Researcher: The target is a site-specific integrase from Bacillaceae: MLLSEALENYQSDKMLEGYSLQTLKAYTVQYNLLVKHFPQEVKLEEIEHRDLKAYLVKDSERLKPASLGYRIHFVKSLFKWANDEGFIKNNPARKPKEPKTSIRI

The starting minibinder is: SEAETQKLVSQIYILMIQIENEKSPKEIRRLIRQLKAVARRLLRVAPEYKKGISMTEDKKGGFDFSFENLN

Backbone model:
Amino acid sequence: MLLSEALENYQSDKMLEGYSLQTLKAYTVQYNLLVKHFPQEVKLEEIEHRDLKAYLVKDSERLKPASLGYRIHFVKSLFKWANDEGFIKNNPARKPKEPKTSIRI
Amino acid sequence: SEAETQKLVSQIYILMIQIENEKSPKEIRRLIRQLKAVARRLLRVAPEYKKGISMTEDKKGGFDFSFENLN
Repeated sequence: MLLSEALENYQSDKMLEGYSLQTLKAYTVQYNLLVKHFPQEVKLEEIEHRDLKAYLVKDSERLKPASLGYRIHFVKSLFKWANDEGFIKNNPARKPKEPKTSIRI
Repeated sequence: SEAETQKLVSQIYILMIQIENEKSPKEIRRLIRQLKAVARRLLRVAPEYKKGISMTEDKKGGFDFSFENLN
């Protein structure tokens, strides 16, 4: 299964689960970031922990805390879904922890 | 349920992103009210998130919010 196919199936499943339009728009942003970073023909099972770490670290210093937190959350959710559905045998996103995210006004 | 929990966690992140990028004090206050409501609902359906959520307001109207998804 290609990464792009997995992302489309994931979004469709979340649409069927009744996720709001606002949440689905946020998924589209994360979809576009992943397909920009990874080769178009990459298979989901070819993505390893080190590849995900490189993706998340690339922008980590310039992202605001909640933006980074959500990016990590999305990657973990996508690969957990793929593992639960049986598309991959090992979850490469299990190790990255979602950081504590704070806002002060 | 687990599905409801994941929806609420996503909403928390999205509201925090909106607050981080909003310049209008009035709109920020509106978003803060929404964030509080979502956080309280998450704690009702998934009490295990209590250790990962902190909300404080000071007397000067300052607001601090922290979220850690403990999975």

How does it sit?

Modeller: The binder's first helix lies against target helices, near Y70 and H73. Binder F63, F65 and F67 pair backbones with the target's terminal strand, T101 to I105. These structures and the binding effects to come are all computed, and none is measured.

Researcher: Binder N21 hydrogen-bonds to target K64, while binder K50 makes no lasting contact. After N21D and K50R, is binding more or less avid?

Modeller: More avid, the prediction says, so both edits carry forward. D21 forms a salt bridge with target K64, while R50 stays off the interface. The charge pairing may help, but neither edit is tested alone.

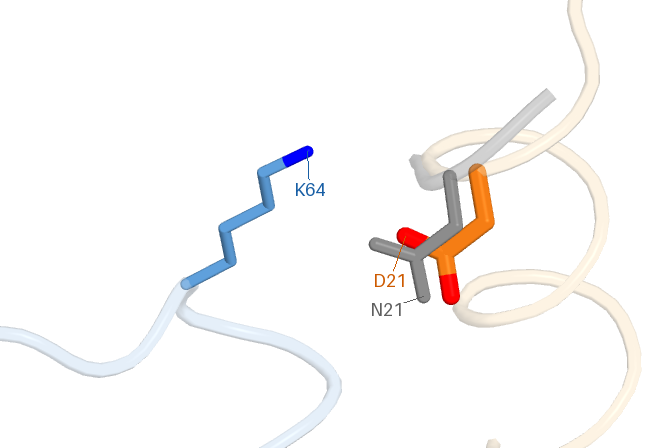
N21D beside target K64, with the old side chain gray, the new one orange and target residues blue. The close-ups each come from a single predicted structure, whose polar contacts are dashed; the discussion ignores those that don't recur across predictions.

Researcher: Binder F63 pairs with target I105, and binder F65 pairs with and rests against target I103. Is F63V with F65Y a downgrade from the incumbent?

Modeller: Yes, a predicted downgrade. Backbone pairing survives and V63 touches target I105, but Y65 loses the packing against target I103. Its hydroxyl may suit that greasy spot poorly.

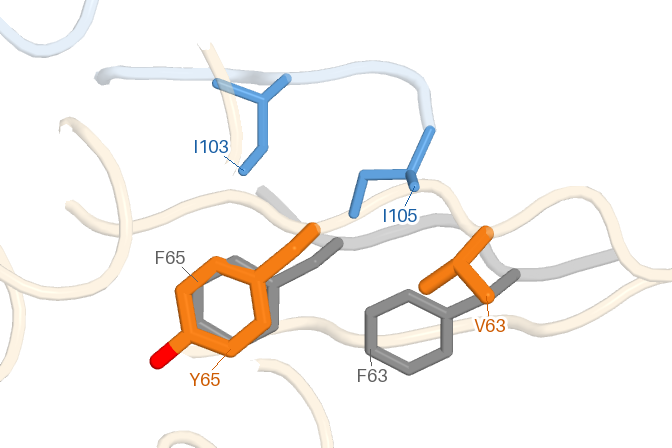
F65Y and F63V with target I103 and I105.

Researcher: Binder Y13 nestles among target G69, Y70, H73 and E98, hydrogen-bonding to the last. Binder D64 touches target R104. Up, down or flat for Y13G with D64E?

Modeller: Sharply down, as modelled. E64 makes a salt bridge with target R104, but G13 only grazes target Y70. Removing the ring probably leaves a cavity, and glycine also tends to destabilize helices.

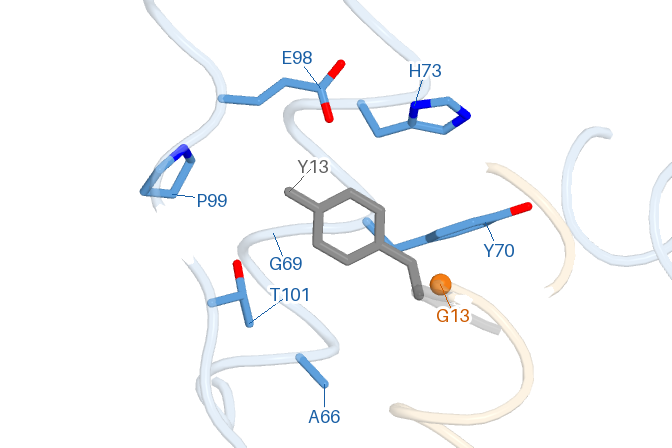
Y13G amid target G69, Y70, H73 and E98.

Researcher: Binder V9 leans on target H73. Does V9Y strengthen or weaken binding?

Modeller: It is predicted to weaken it greatly. Y9 still meets target H73, but binder Y13 stops packing against target E98, and binder F67 loses its backbone bond to target T101. The larger ring may crowd its neighbours.

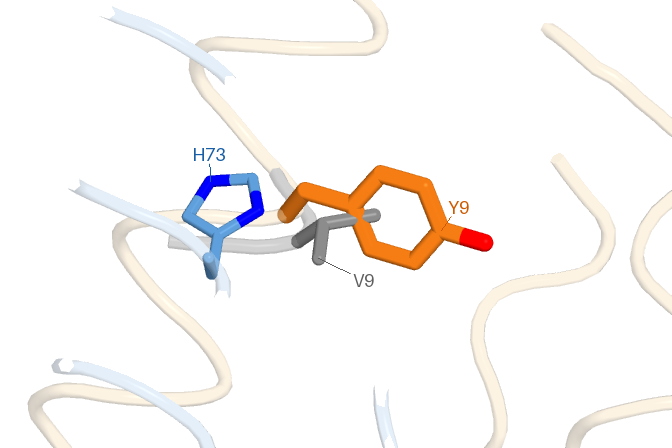
V9Y beside target H73.

Researcher: Back to binder F65, against target I103. Should F65K count as a downgrade?

Modeller: Yes, a large one in the prediction. The variant finds no reliable placement on the target. Presumably a charged lysine cannot replace the ring's hydrophobic packing.

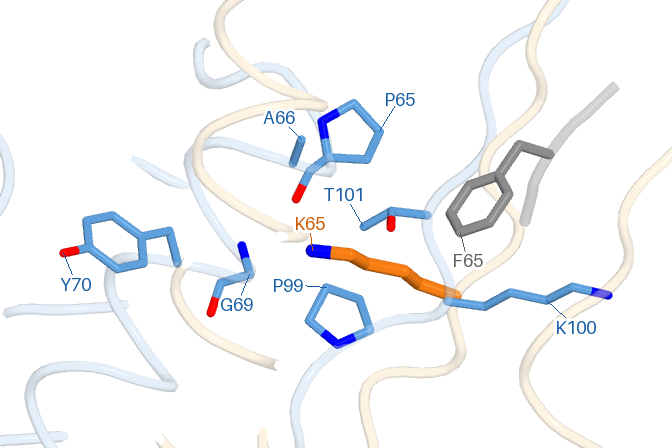
F65K laid onto the earlier design's pose, near target Y70, P99 and T101.

Researcher: Binder Q6 only brushes target H73 and S77. Up, down or flat for Q6D?

Modeller: Up, by computation, and D6 joins the incumbent. It forms a salt bridge with target K14 and hydrogen-bonds to target H73 and S77. A short carboxylate seems well matched to this polar patch.

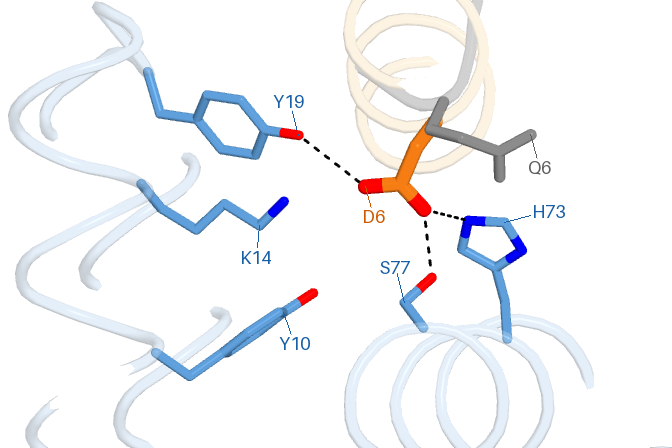
Q6D with target K14, H73 and S77.

Researcher: Binder K7 contacts target G18 and Y19, binder Y13 fills its niche, binder I17 touches target A66, S67 and Y70, and binder I32 meets target I105. Is binding tighter or looser after K7P, Y13W, I17S and I32E?

Modeller: Apparently neither; predicted binding looks unchanged, so the incumbent stays. W13 keeps the hydrogen bond to target E98 and reaches target T101, and S17 bonds to target S67. P7 still touches target Y19, and E32 target I105, but binder D6 loses hydrogen bonds. Gains and losses may cancel.

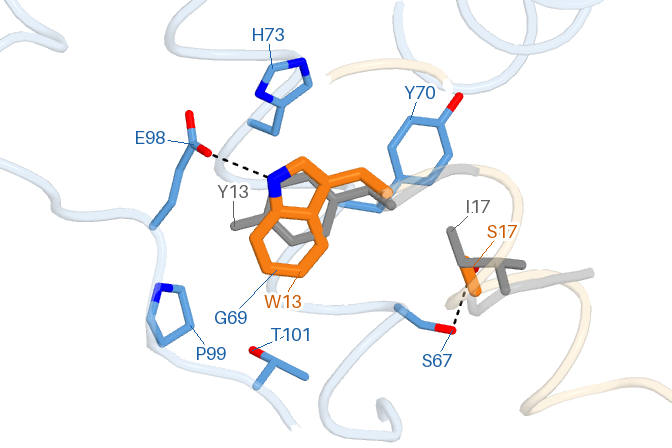
Y13W and I17S near target S67, Y70, H73 and E98.

Researcher: Binder F63 pairs with target I105, and binder N69 hydrogen-bonds to target E98. Is F63Y with N69H a step down?

Modeller: Yes, a steep predicted drop. Y63 adds packing against target I105, though binder I28 loses its own. H69 touches target E98 without the hydrogen bond, which could be part of the cost.

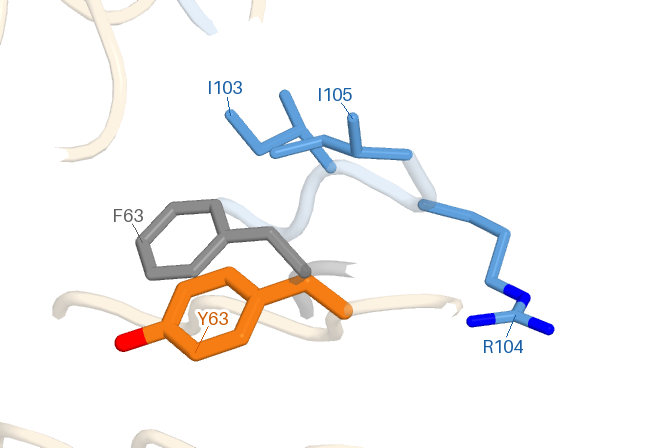
F63Y beside target I103, R104 and I105.

Researcher: Binder E20 touches target I103, and binder D64 has a salt bridge with target R104. Up, down or flat for E20Q with D64E?

Modeller: Flat, as computed, and neither is kept. Q20 touches target K64 and I103, and E64 preserves the salt bridge. These conservative swaps seem to do much the same jobs.

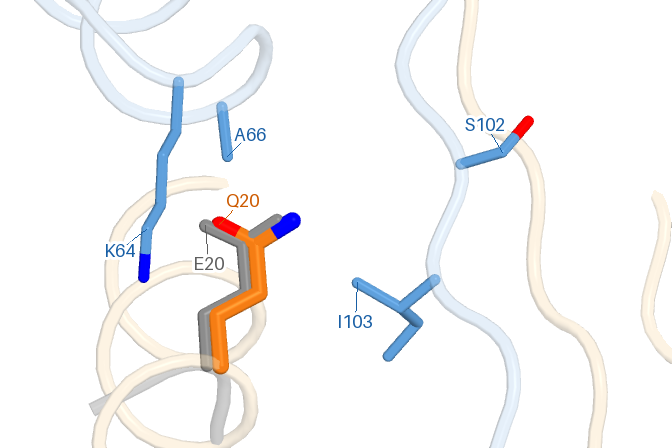
E20Q near target K64 and I103.

Researcher: Binder E68 lies against target K100. What happens to avidity if E68Y accompanies D64E, again opposite target R104?

Modeller: It is expected to fall. Y68 touches target P99 and K100, but this time E64 scarcely reaches target R104. The lost salt bridge may matter, though the blame cannot be separated.

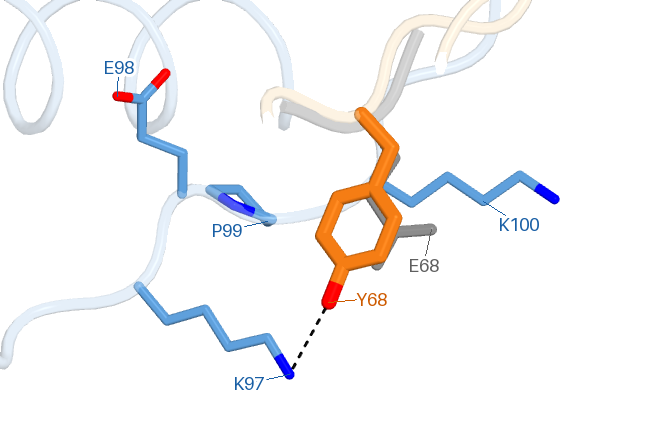
E68Y beside target P99 and K100.

Researcher: Binder A3 skims target E17 and Y19, while binder D6, F65 and E68 engage target K14, I103 and K100 respectively. Are A3R, D6E, F65H and E68G together a downgrade?

Modeller: Yes, a severe one as modelled, and the pose moves. E6 bonds only to target H73, H65 loses the strand pairing, R3 remains marginal and G68 makes no lasting contact. Another polar residue at 65 is a plausible culprit among several.

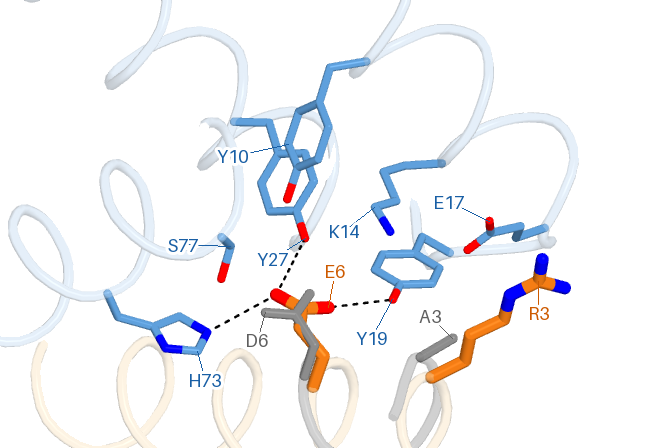
D6E and A3R near target K14, E17, Y19 and H73.

Researcher: Up, down or flat for F65I with E68I, where the old residues touch target I103 and K100?

Modeller: Down, in the prediction. Both isoleucines keep those partners, so the local contacts explain little. Perhaps position 65 needs phenylalanine's shape as well as its greasiness.

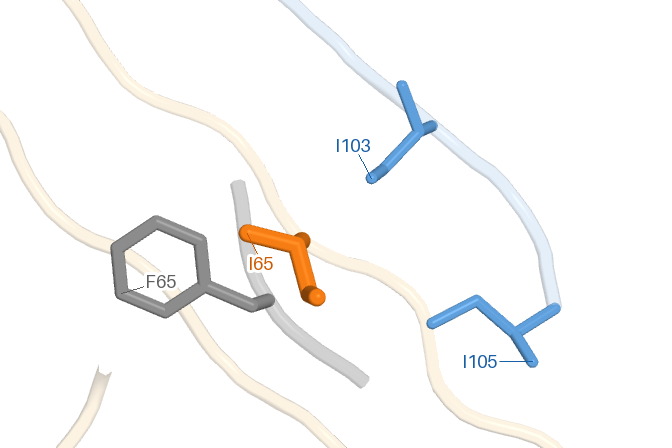
F65I with target I103 and I105.

Researcher: Binder F63 and N69 still face target I105 and E98. After F63Y with N69R, does the binder hold more or less tightly?

Modeller: Less tightly, the model suggests. Y63 again touches target I105. R69 hydrogen-bonds to target H73 instead of E98 and approaches target K76, where like charges may repel. Both designs with Y63 also change position 69, so the cause stays open.

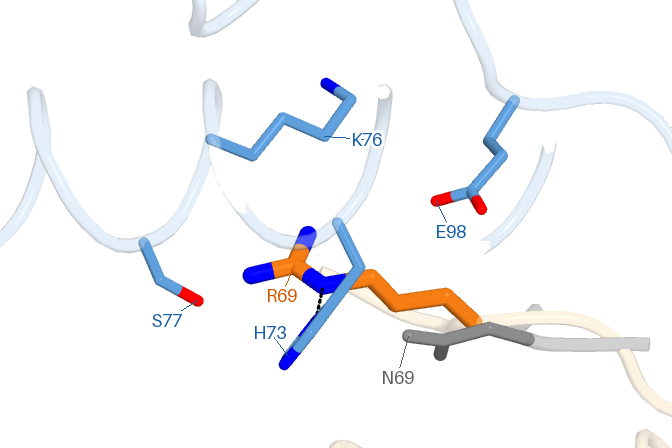
N69R among target H73, K76 and E98.

Researcher: Binder Q18 hydrogen-bonds to target Q22, and binder E20, D21 and E68 meet target I103, K64 and K100 respectively. Is combining Q18S, E20Q, D21N and E68Y a downgrade?

Modeller: No, a predicted upgrade, and all are kept. S18 retains the bond to target Q22, Q20 stays against target I103, and Y68 adds target P99. N21 gives up the salt bridge, so that appears dispensable. The added packing may help, but Y68 also appeared in a losing design, and no single edit can take the credit.

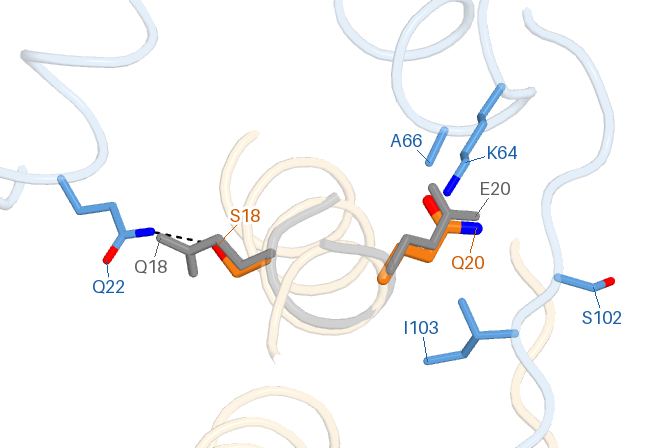
E20Q and Q18S near target Q22, K64 and I103.

Researcher: Binder Y13 occupies its niche, binder I28 grazes target I105, binder D64 bridges to target R104, and binder Y68 covers target P99 and K100. Up, down or flat for Y13H, I28R, D64L and Y68F?

Modeller: Far down, as predicted. H13 still hydrogen-bonds to target E98 but loses packing against it and target A66. L64 forfeits the salt bridge, R28 bonds to target R104's backbone, and F68 keeps its partners. The smaller ring and lost charge pair may both hurt.

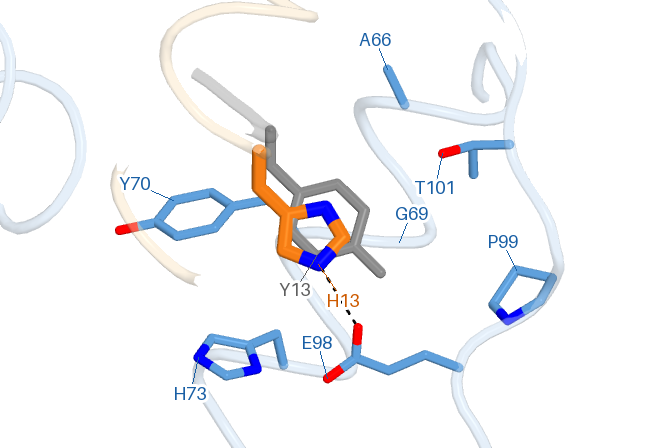
Y13H amid target A66, Y70, H73 and E98.

Researcher: Binder D6 engages target K14, H73 and S77, and binder I19 touches target I103 and I105. After D6L with I19W, is binding more or less avid?

Modeller: Less avid, by prediction. W19 keeps both partners. L6 rests against target H73 but loses the salt bridge and side-chain hydrogen bonds, the likelier cost.

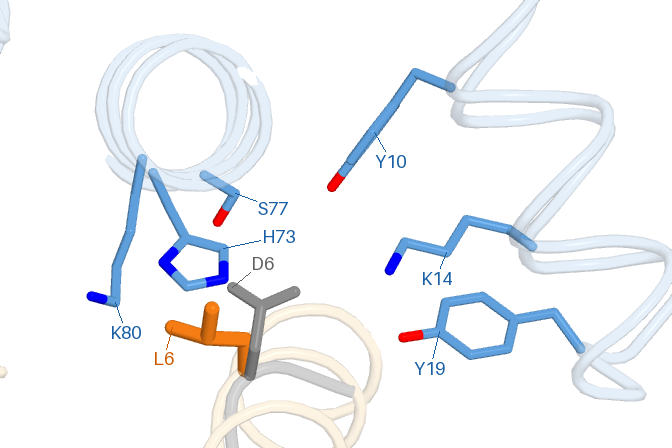
D6L near target K14, H73 and S77.

Researcher: Which design comes out best?

Modeller: The one carrying Q6D, Q18S, E20Q, K50R and E68Y, with N21 restored. It is predicted to bind far better than the start, with a confidently modelled interface.

Its sequence is: SEAETDKLVSQIYILMISIQNEKSPKEIRRLIRQLKAVARRLLRVAPEYRKGISMTEDKKGGFDFSFYNLN

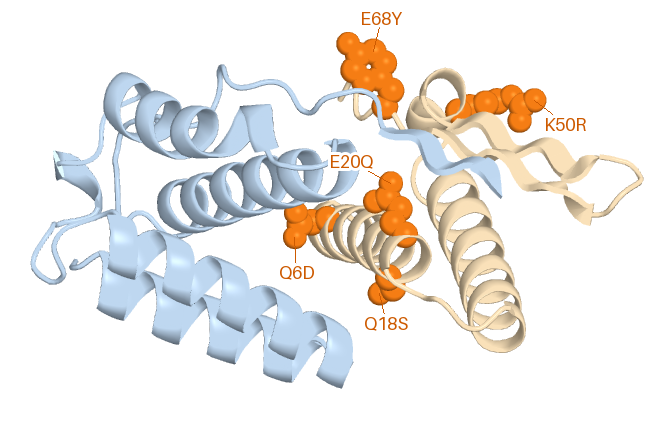
The final complex, target pale blue and binder pale orange, with side chains that differ from the start as orange spheres.

Researcher: What does this target want from a binder?

Modeller: On the binder's first helix, the predictions favor aspartate at 6 for target K14, H73 and S77, a compact residue at 9, and a large aromatic at 13 that can hydrogen-bond to target E98. Binder I14, M16, I17 and I19 supply the surrounding packing.

Along the binder's strand, they favor intact backbone pairing with target T101 to I105, phenylalanine at 65, an acid at 64 that reaches target R104, and probably asparagine at 69. They argue against tyrosine at 9, shrinking 13, and polar or charged residues at 65.